Engineer: A methionine lies among the helices at this site, with leucines and a phenylalanine nearby and arginines around the edges. The target is an HPt domain-containing protein from Achromobacter.

Target sequence: MTPALRHERRTRTITELTCADPARIRTLAHAFIKANDIDLQRLRLLHARDDRAALRHLAHRIKGAAQMTGDAQLSRLCSVLSHACMDPDNHDLSLDAVVAQLDLALQEFGKSCKQMADEVVSR

Starting minibinder: MSRRIRRLLRRLRRAVEDGDFDEFMEAFEEVFGSDEPLSREEFEDVEDYLAYYVPFALTVYFQAERIEKADDPEEAAELLEDLKGRVRRFFS

The predicted pose of the binder on its target:
Amino acid sequence: MTPALRHERRTRTITELTCADPARIRTLAHAFIKANDIDLQRLRLLHARDDRAALRHLAHRIKGAAQMTGDAQLSRLCSVLSHACMDPDNHDLSLDAVVAQLDLALQEFGKSCKQMADEVVSR
Amino acid sequence: MSRRIRRLLRRLRRAVEDGDFDEFMEAFEEVFGSDEPLSREEFEDVEDYLAYYVPFALTVYFQAERIEKADDPEEAAELLEDLKGRVRRFFS
């Protein structure tokens, strides 16, 4: 699925959850933006410190929000990260690769929410 | 939808409007159960905890209002079941 298609699905979900109310779309999108910025900062910090227990907890937190909005990509990546953190010494999964994929997906999600909030204001 | 559920949904919405997270969680548990997967101790600070829960609380707020305003009892019941599904997924 392309980034544009993921953006459209995220927009549809937020629009449905808010009954298409522009002010509510902005409010919910800004709440997701704030949470996403915190999650990105923590992902990078915890990975740099190789704190696998904390990374697993972070993956669970992000997965909750992703499942609530029906974001299959984020949910899948969070599950893969959690599993990678449970494998002692990284035997079957590359933690670096999974973190990099989740980092990119979180950046894309944040951009989607920012576009969503801007599109409502501009219109 | 029962009168008890309508009162609890109004309590939830009022708690969000007041910024009263403890009251929100109390009313929430009565409607949806208490299967919270993460405790406050698992977060590094209050801002981290709120960032996790604020989008969830807003979603619950907007959907609770939609349920309360639905004229068709079947629609209200479907919306409530959908919201319960989202809540279950959030905590899974």

How do the two meet?

Analyst: The binder's third helix runs across target Leu17, Leu28, Phe32 and Met68, with its fourth helix alongside. Acidic binder residues face target Arg24, Arg42 and Arg61. All structures and outcomes here are computed predictions, untested by experiment. Each variant is built on the running best and compared with it.

Engineer: What does binder Phe62 to Gln, in the third helix, do?

Analyst: It is predicted to impair binding severely. The ring rests against target Thr18 and Arg24, and with glutamine no reliable pose emerges. A polar amide probably cannot replace that broad, flat surface.

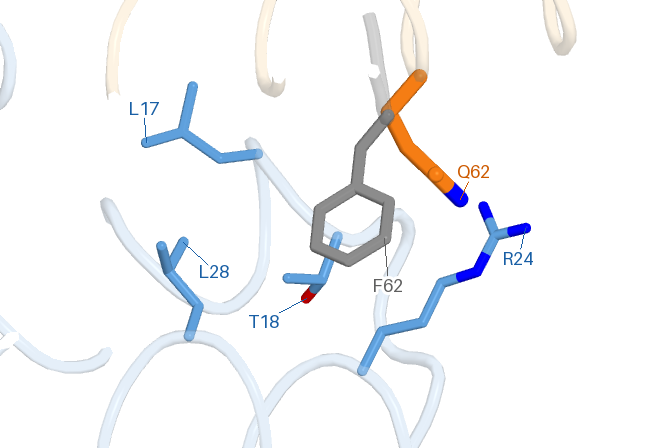
Phe62 to Gln, overlaid on the earlier pose near target Thr18 and Arg24, with the old side chain gray, the new orange and target residues blue. The close-ups each come from a single predicted structure, whose polar contacts are dashed; the text counts only contacts that most of the models share.

Engineer: And the binder loop mutations Glu44 to Ile and Ser92 to Asn?

Analyst: Together they are predicted to impair binding greatly. Glu44 forms a salt bridge with target Arg42, and Ser92 hydrogen-bonds to target Gln67. Isoleucine cannot pair charges, but the variant has no trustworthy pose, and either mutation could be responsible.

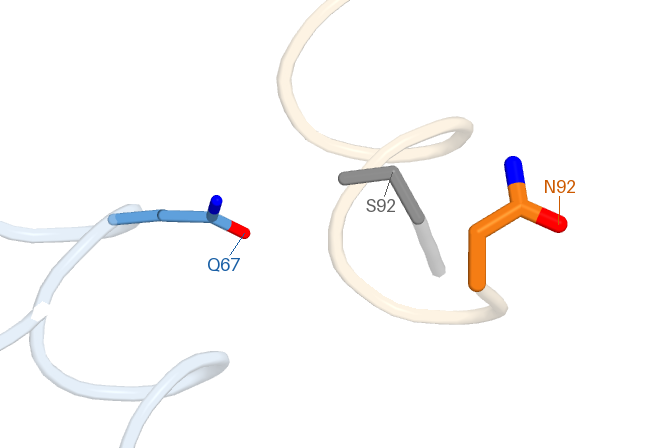
Ser92 to Asn beside target Gln67.

Engineer: What about Asp45 to Ser, in the loop before the third helix?

Analyst: This is predicted to improve binding and becomes the running best. Aspartate pairs with target Arg42, whereas serine only grazes it. The contacts don't explain the gain, though with binder Glu44 and Asp48 nearby, another acid may be surplus.

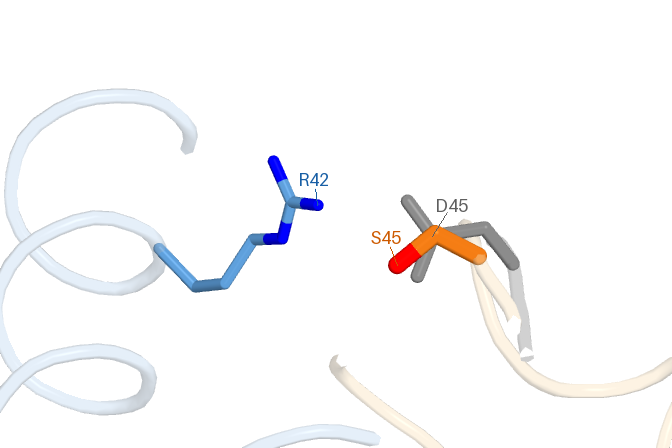
Asp45 to Ser beside target Arg42.

Engineer: How does Leu38 to Pro in that loop fare, with Asp48 to Glu in the helix?

Analyst: The pair is predicted to improve binding, so both carry forward. Proline gives up leucine's contact with target His60. The longer glutamate keeps the salt bridge to target Arg42 and also packs against it, while binder Ala51 reaches target Ile38. Extra reach may help, but the mutations' shares cannot be separated.

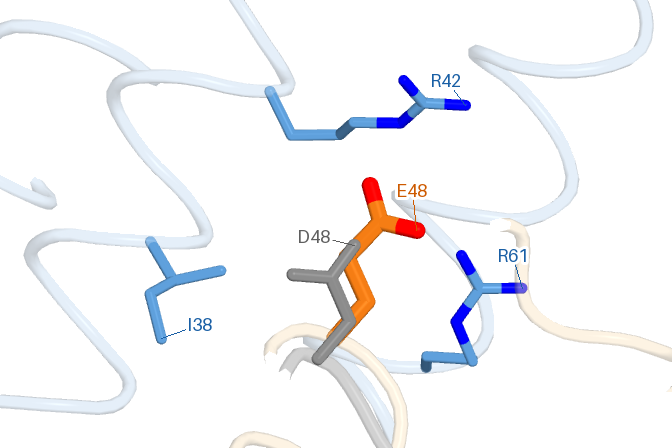
Asp48 to Glu near target Ile38, Arg42 and Arg61.

Engineer: Suppose Phe21, in the second helix, goes to Pro and Phe62 to Leu?

Analyst: That is predicted to impair binding heavily. Leucine keeps target Arg24 but loses Thr18, consistent with a need for a ring. Position 21 has no lasting target contact either way, yet proline could disrupt its helix.

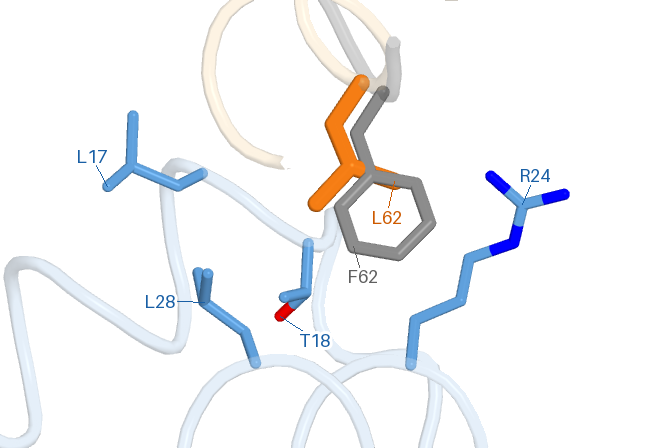
Phe62 to Leu near target Thr18 and Arg24.

Engineer: And Phe62 to Tyr with Ser92 to Ala?

Analyst: Predicted binding is about unchanged, so the running best stands. Tyrosine covers target Thr18 and Arg24 as phenylalanine does. Alanine loses the hydrogen bond to target Gln67, which therefore seems dispensable.

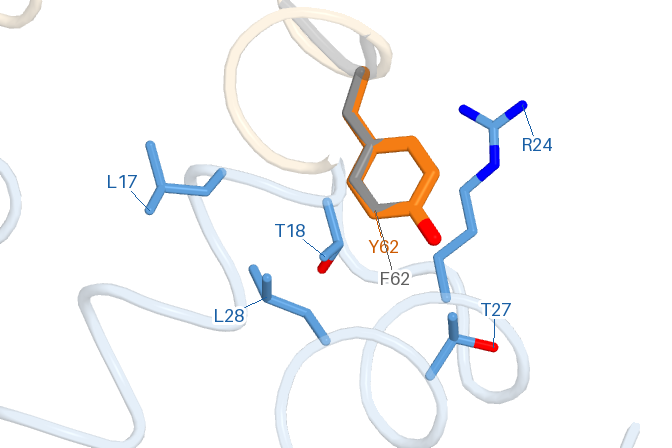
Phe62 to Tyr near target Thr18 and Arg24.

Engineer: What if Ser92 to Ala comes with Thr59 to Val, in the third helix?

Analyst: Binding is predicted to stay level, and neither is kept. Valine, shaped like threonine but nonpolar, retains target Leu17 and Met68 and adds Leu28. Either small branched side chain appears to fit.

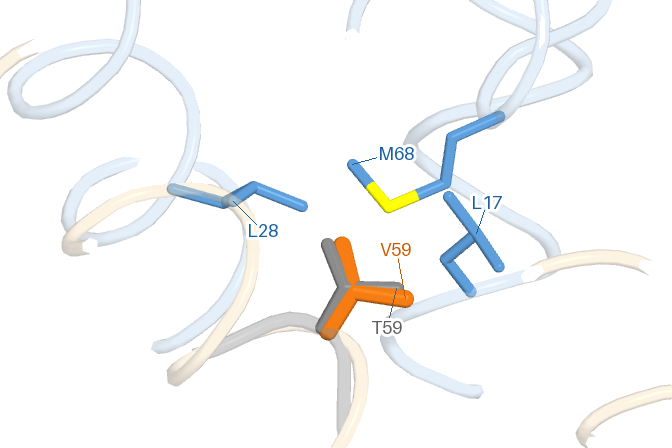
Thr59 to Val among target Leu17, Leu28 and Met68.

Engineer: How about Phe43 to Glu in the loop, with Glu48 back to Asp?

Analyst: This variant is predicted to impair binding sharply. Phe43 packs against target Arg61; its replacement instead puts a negative charge near target Asp51. Asp48 still pairs with target Arg42, so repulsion and lost ring packing are plausible causes, though not isolated.

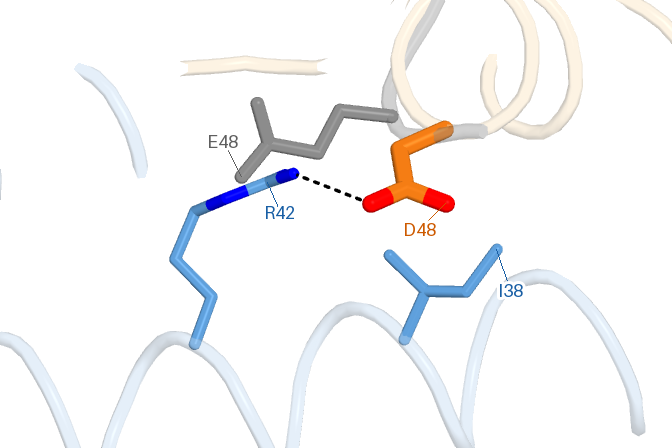
Glu48 to Asp near target Ile38 and Arg42.

Engineer: And Glu48 to Asp with Gln63 to Thr, further along the helix?

Analyst: These are predicted to impair binding by a wide margin. Here aspartate touches target Ile38 but loses Arg42. Gln63 hydrogen-bonds to the backbone of target Leu17, which the shorter threonine scarcely reaches. Either shortening could matter.

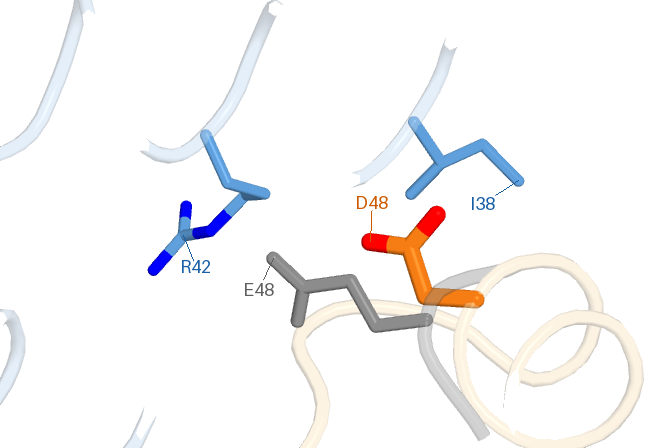
Glu48 to Asp beside target Ile38 and Arg42.

Engineer: What does Glu44 to Met do alone?

Analyst: It is predicted to impair binding greatly. Methionine lies against target Arg42 but cannot form glutamate's salt bridge. New contacts elsewhere do not compensate, suggesting that charge matters at this position.

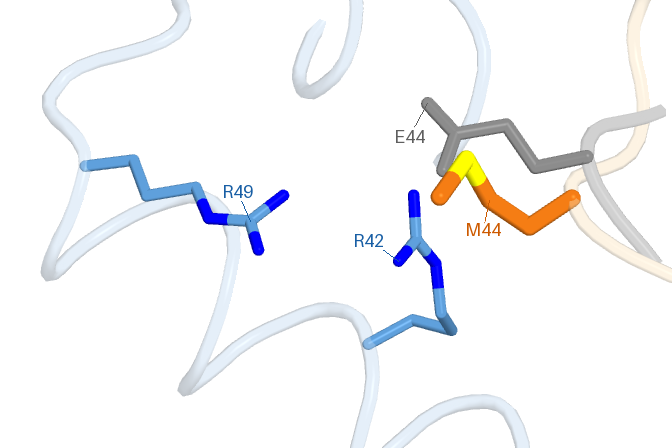
Glu44 to Met near target Arg42 and Arg49.

Engineer: What of Glu47 to Gln and Pro55 to Ala, both in the third helix?

Analyst: The combination is predicted to impair binding severely. Glu47 only brushes target Ile38, while Pro55 nestles against target Ala31 and Phe32. Losing proline's snug ring may be costly, but no dependable pose remains, and the lost charge could contribute.

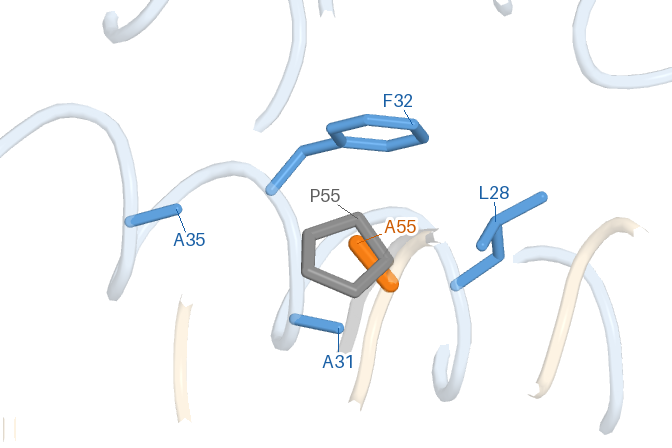
Pro55 to Ala near target Ala31 and Phe32.

Engineer: And its neighbors, Val54 to Ala and Phe56 to Leu?

Analyst: They are predicted to improve binding and join the running best. Position 54 still skims target Ala31, and leucine packs on target Met68 as phenylalanine does. Binder Glu47 and Glu48 gain target Ile38, and binder Phe91's backbone hydrogen-bonds to target His60, while binder Ala51 loses its packing. The smaller side chains may let the helix settle differently.

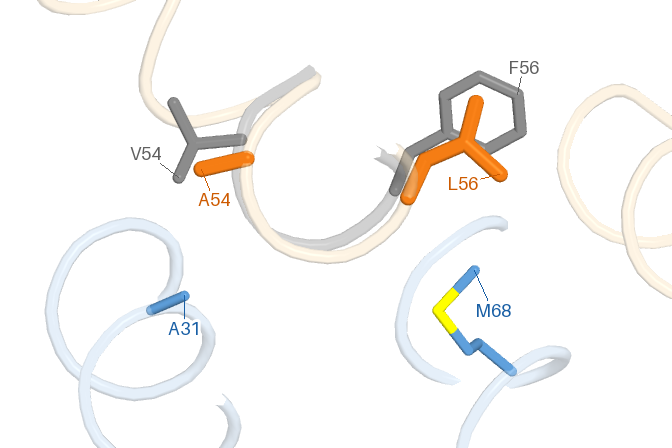
Phe56 to Leu and Val54 to Ala near target Met68 and Ala31.

Engineer: What happens with Glu48 to Arg and Leu56 back to Phe?

Analyst: Those are predicted to impair binding drastically. Arginine hydrogen-bonds to target Gln41 in place of glutamate's contacts with Ile38 and Arg42, and binder Glu44 loses its salt bridge too. Phenylalanine still meets target Met68. A positive charge probably suits this arginine-rich edge poorly, though the reversion may add to the loss.

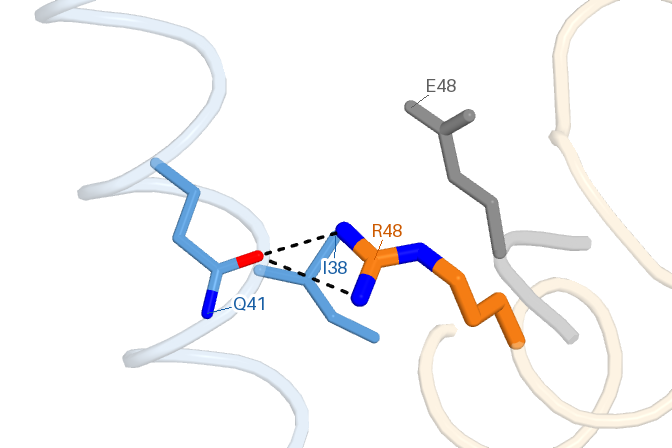
Glu48 to Arg near target Ile38 and Gln41, with the old binder overlaid on the new pose.

Engineer: How do Phe43 to Tyr and Pro55 to Leu turn out?

Analyst: They are predicted to impair binding strongly. Tyrosine keeps target Arg61, and leucine adds target Ala35 to proline's contacts. However, binder Leu56 comes off target Met68, and the bond to target His60 disappears. The bulkier leucine may wedge the helix away, although tyrosine cannot be cleared.

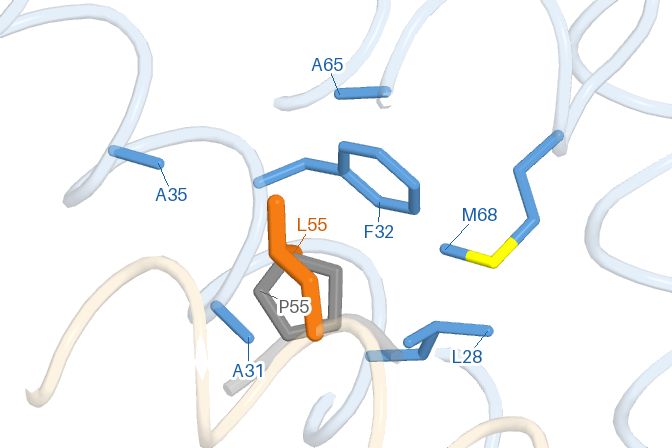
Pro55 to Leu among target Ala31, Phe32, Ala35 and Met68.

Engineer: And Glu48 to Ala with Leu58 to Trp, in the same helix?

Analyst: Little difference in binding is predicted, and neither is kept. Tryptophan holds target Thr27 but loses Leu28. Alanine drops the salt bridge to target Arg42, while binder Glu44 gains one with target Arg61. An acid at 48 thus seems optional, at least in this combination.

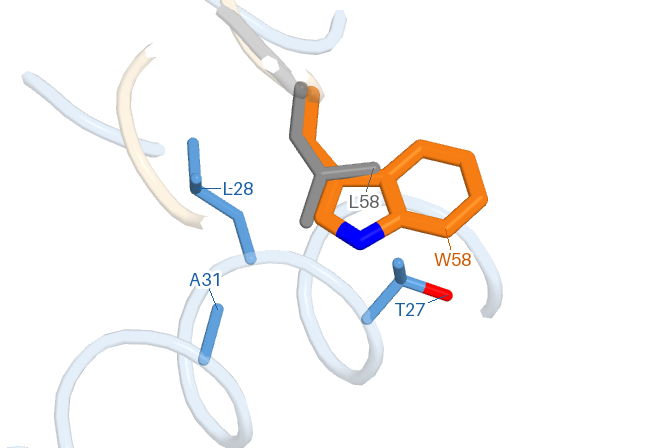
Leu58 to Trp near target Thr27, Leu28 and Ala31.

Engineer: What about Leu58 to Phe with Phe62 to Tyr?

Analyst: Predicted binding holds steady, as does the running best. Phe58 keeps target Thr27 and trades Leu28 for Ala31, while Tyr62 preserves the packing on target Thr18 and Arg24. Position 58 seems to have room for rings without profiting from them.

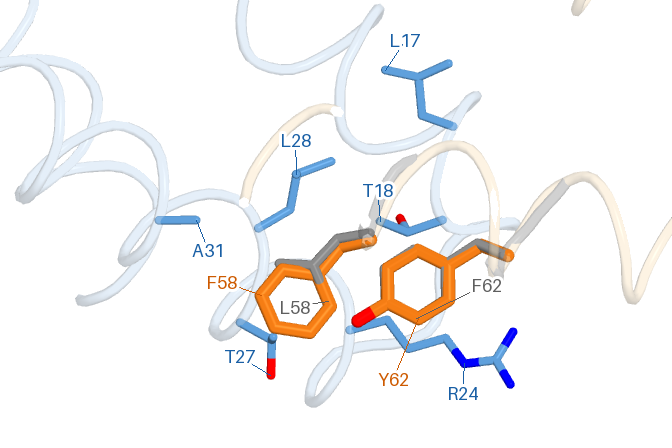
Phe62 to Tyr and Leu58 to Phe near target Thr18, Arg24, Thr27 and Ala31.

Engineer: And Arg89 to Lys with Phe91 to Gln, in the fourth helix?

Analyst: That pair is predicted to impair binding. Lysine packs against target Gln67, which arginine hardly meets, but position 91 loses its backbone bond to target His60, and binder Thr59 leaves target Met68. Glutamine has the same backbone, so the ring may help by positioning the helix end.

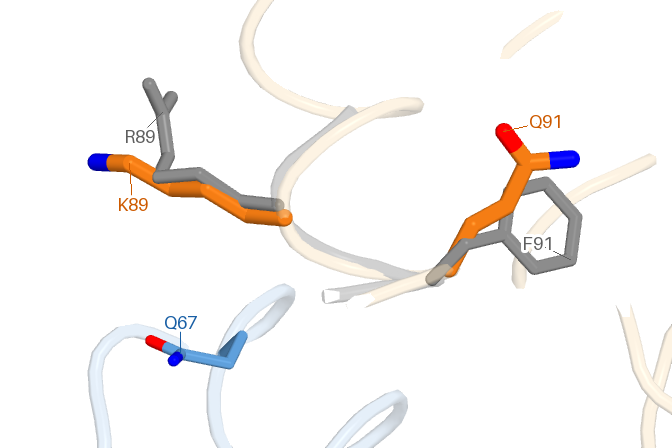
Arg89 to Lys and Phe91 to Gln near target Gln67.

Engineer: Which design is best overall?

Analyst: The one carrying Leu38 to Pro, Asp45 to Ser, Asp48 to Glu, Val54 to Ala and Phe56 to Leu. It is predicted to bind far better than the start, with a confidently modelled interface.

Final sequence: MSRRIRRLLRRLRRAVEDGDFDEFMEAFEEVFGSDEPPSREEFESVEEYLAYYAPLALTVYFQAERIEKADDPEEAAELLEDLKGRVRRFFS

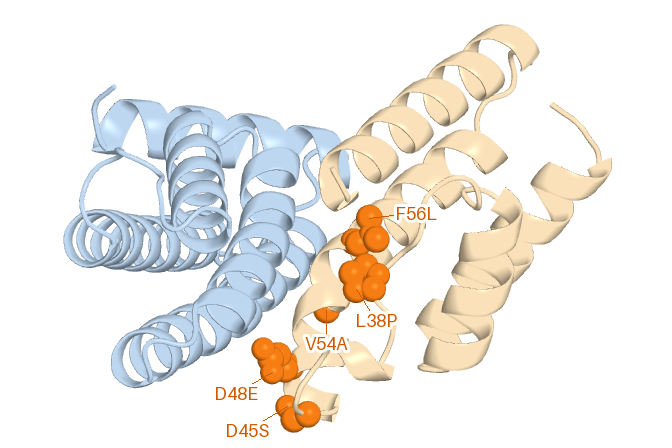
The final complex, with the target pale blue, the binder pale orange and side chains that differ from the start as orange spheres.

Engineer: So what does this target want from a binder?

Analyst: The predictions favor an aromatic ring at binder position 62 against target Thr18 and Arg24, and an acid at 44 facing target Arg42. Between them they favor compact packing: Pro55 on target Ala31 and Phe32, Leu56 on Met68, and threonine or valine at 59 on Leu17 and Met68. Position 58 accepts leucine or a ring. Binder Phe43 on target Arg61, Gln63 at target Leu17, Glu48 and Phe91 are worth retaining, though that evidence comes from paired mutations.

The clearest things to avoid are glutamine at 62 and methionine at 44. With less certainty, the predictions disfavor leucine at 62, resizing Pro55, an acid at 43 and a positive charge at 48. More salt bridges are not automatically better, since serine is favored over aspartate at 45.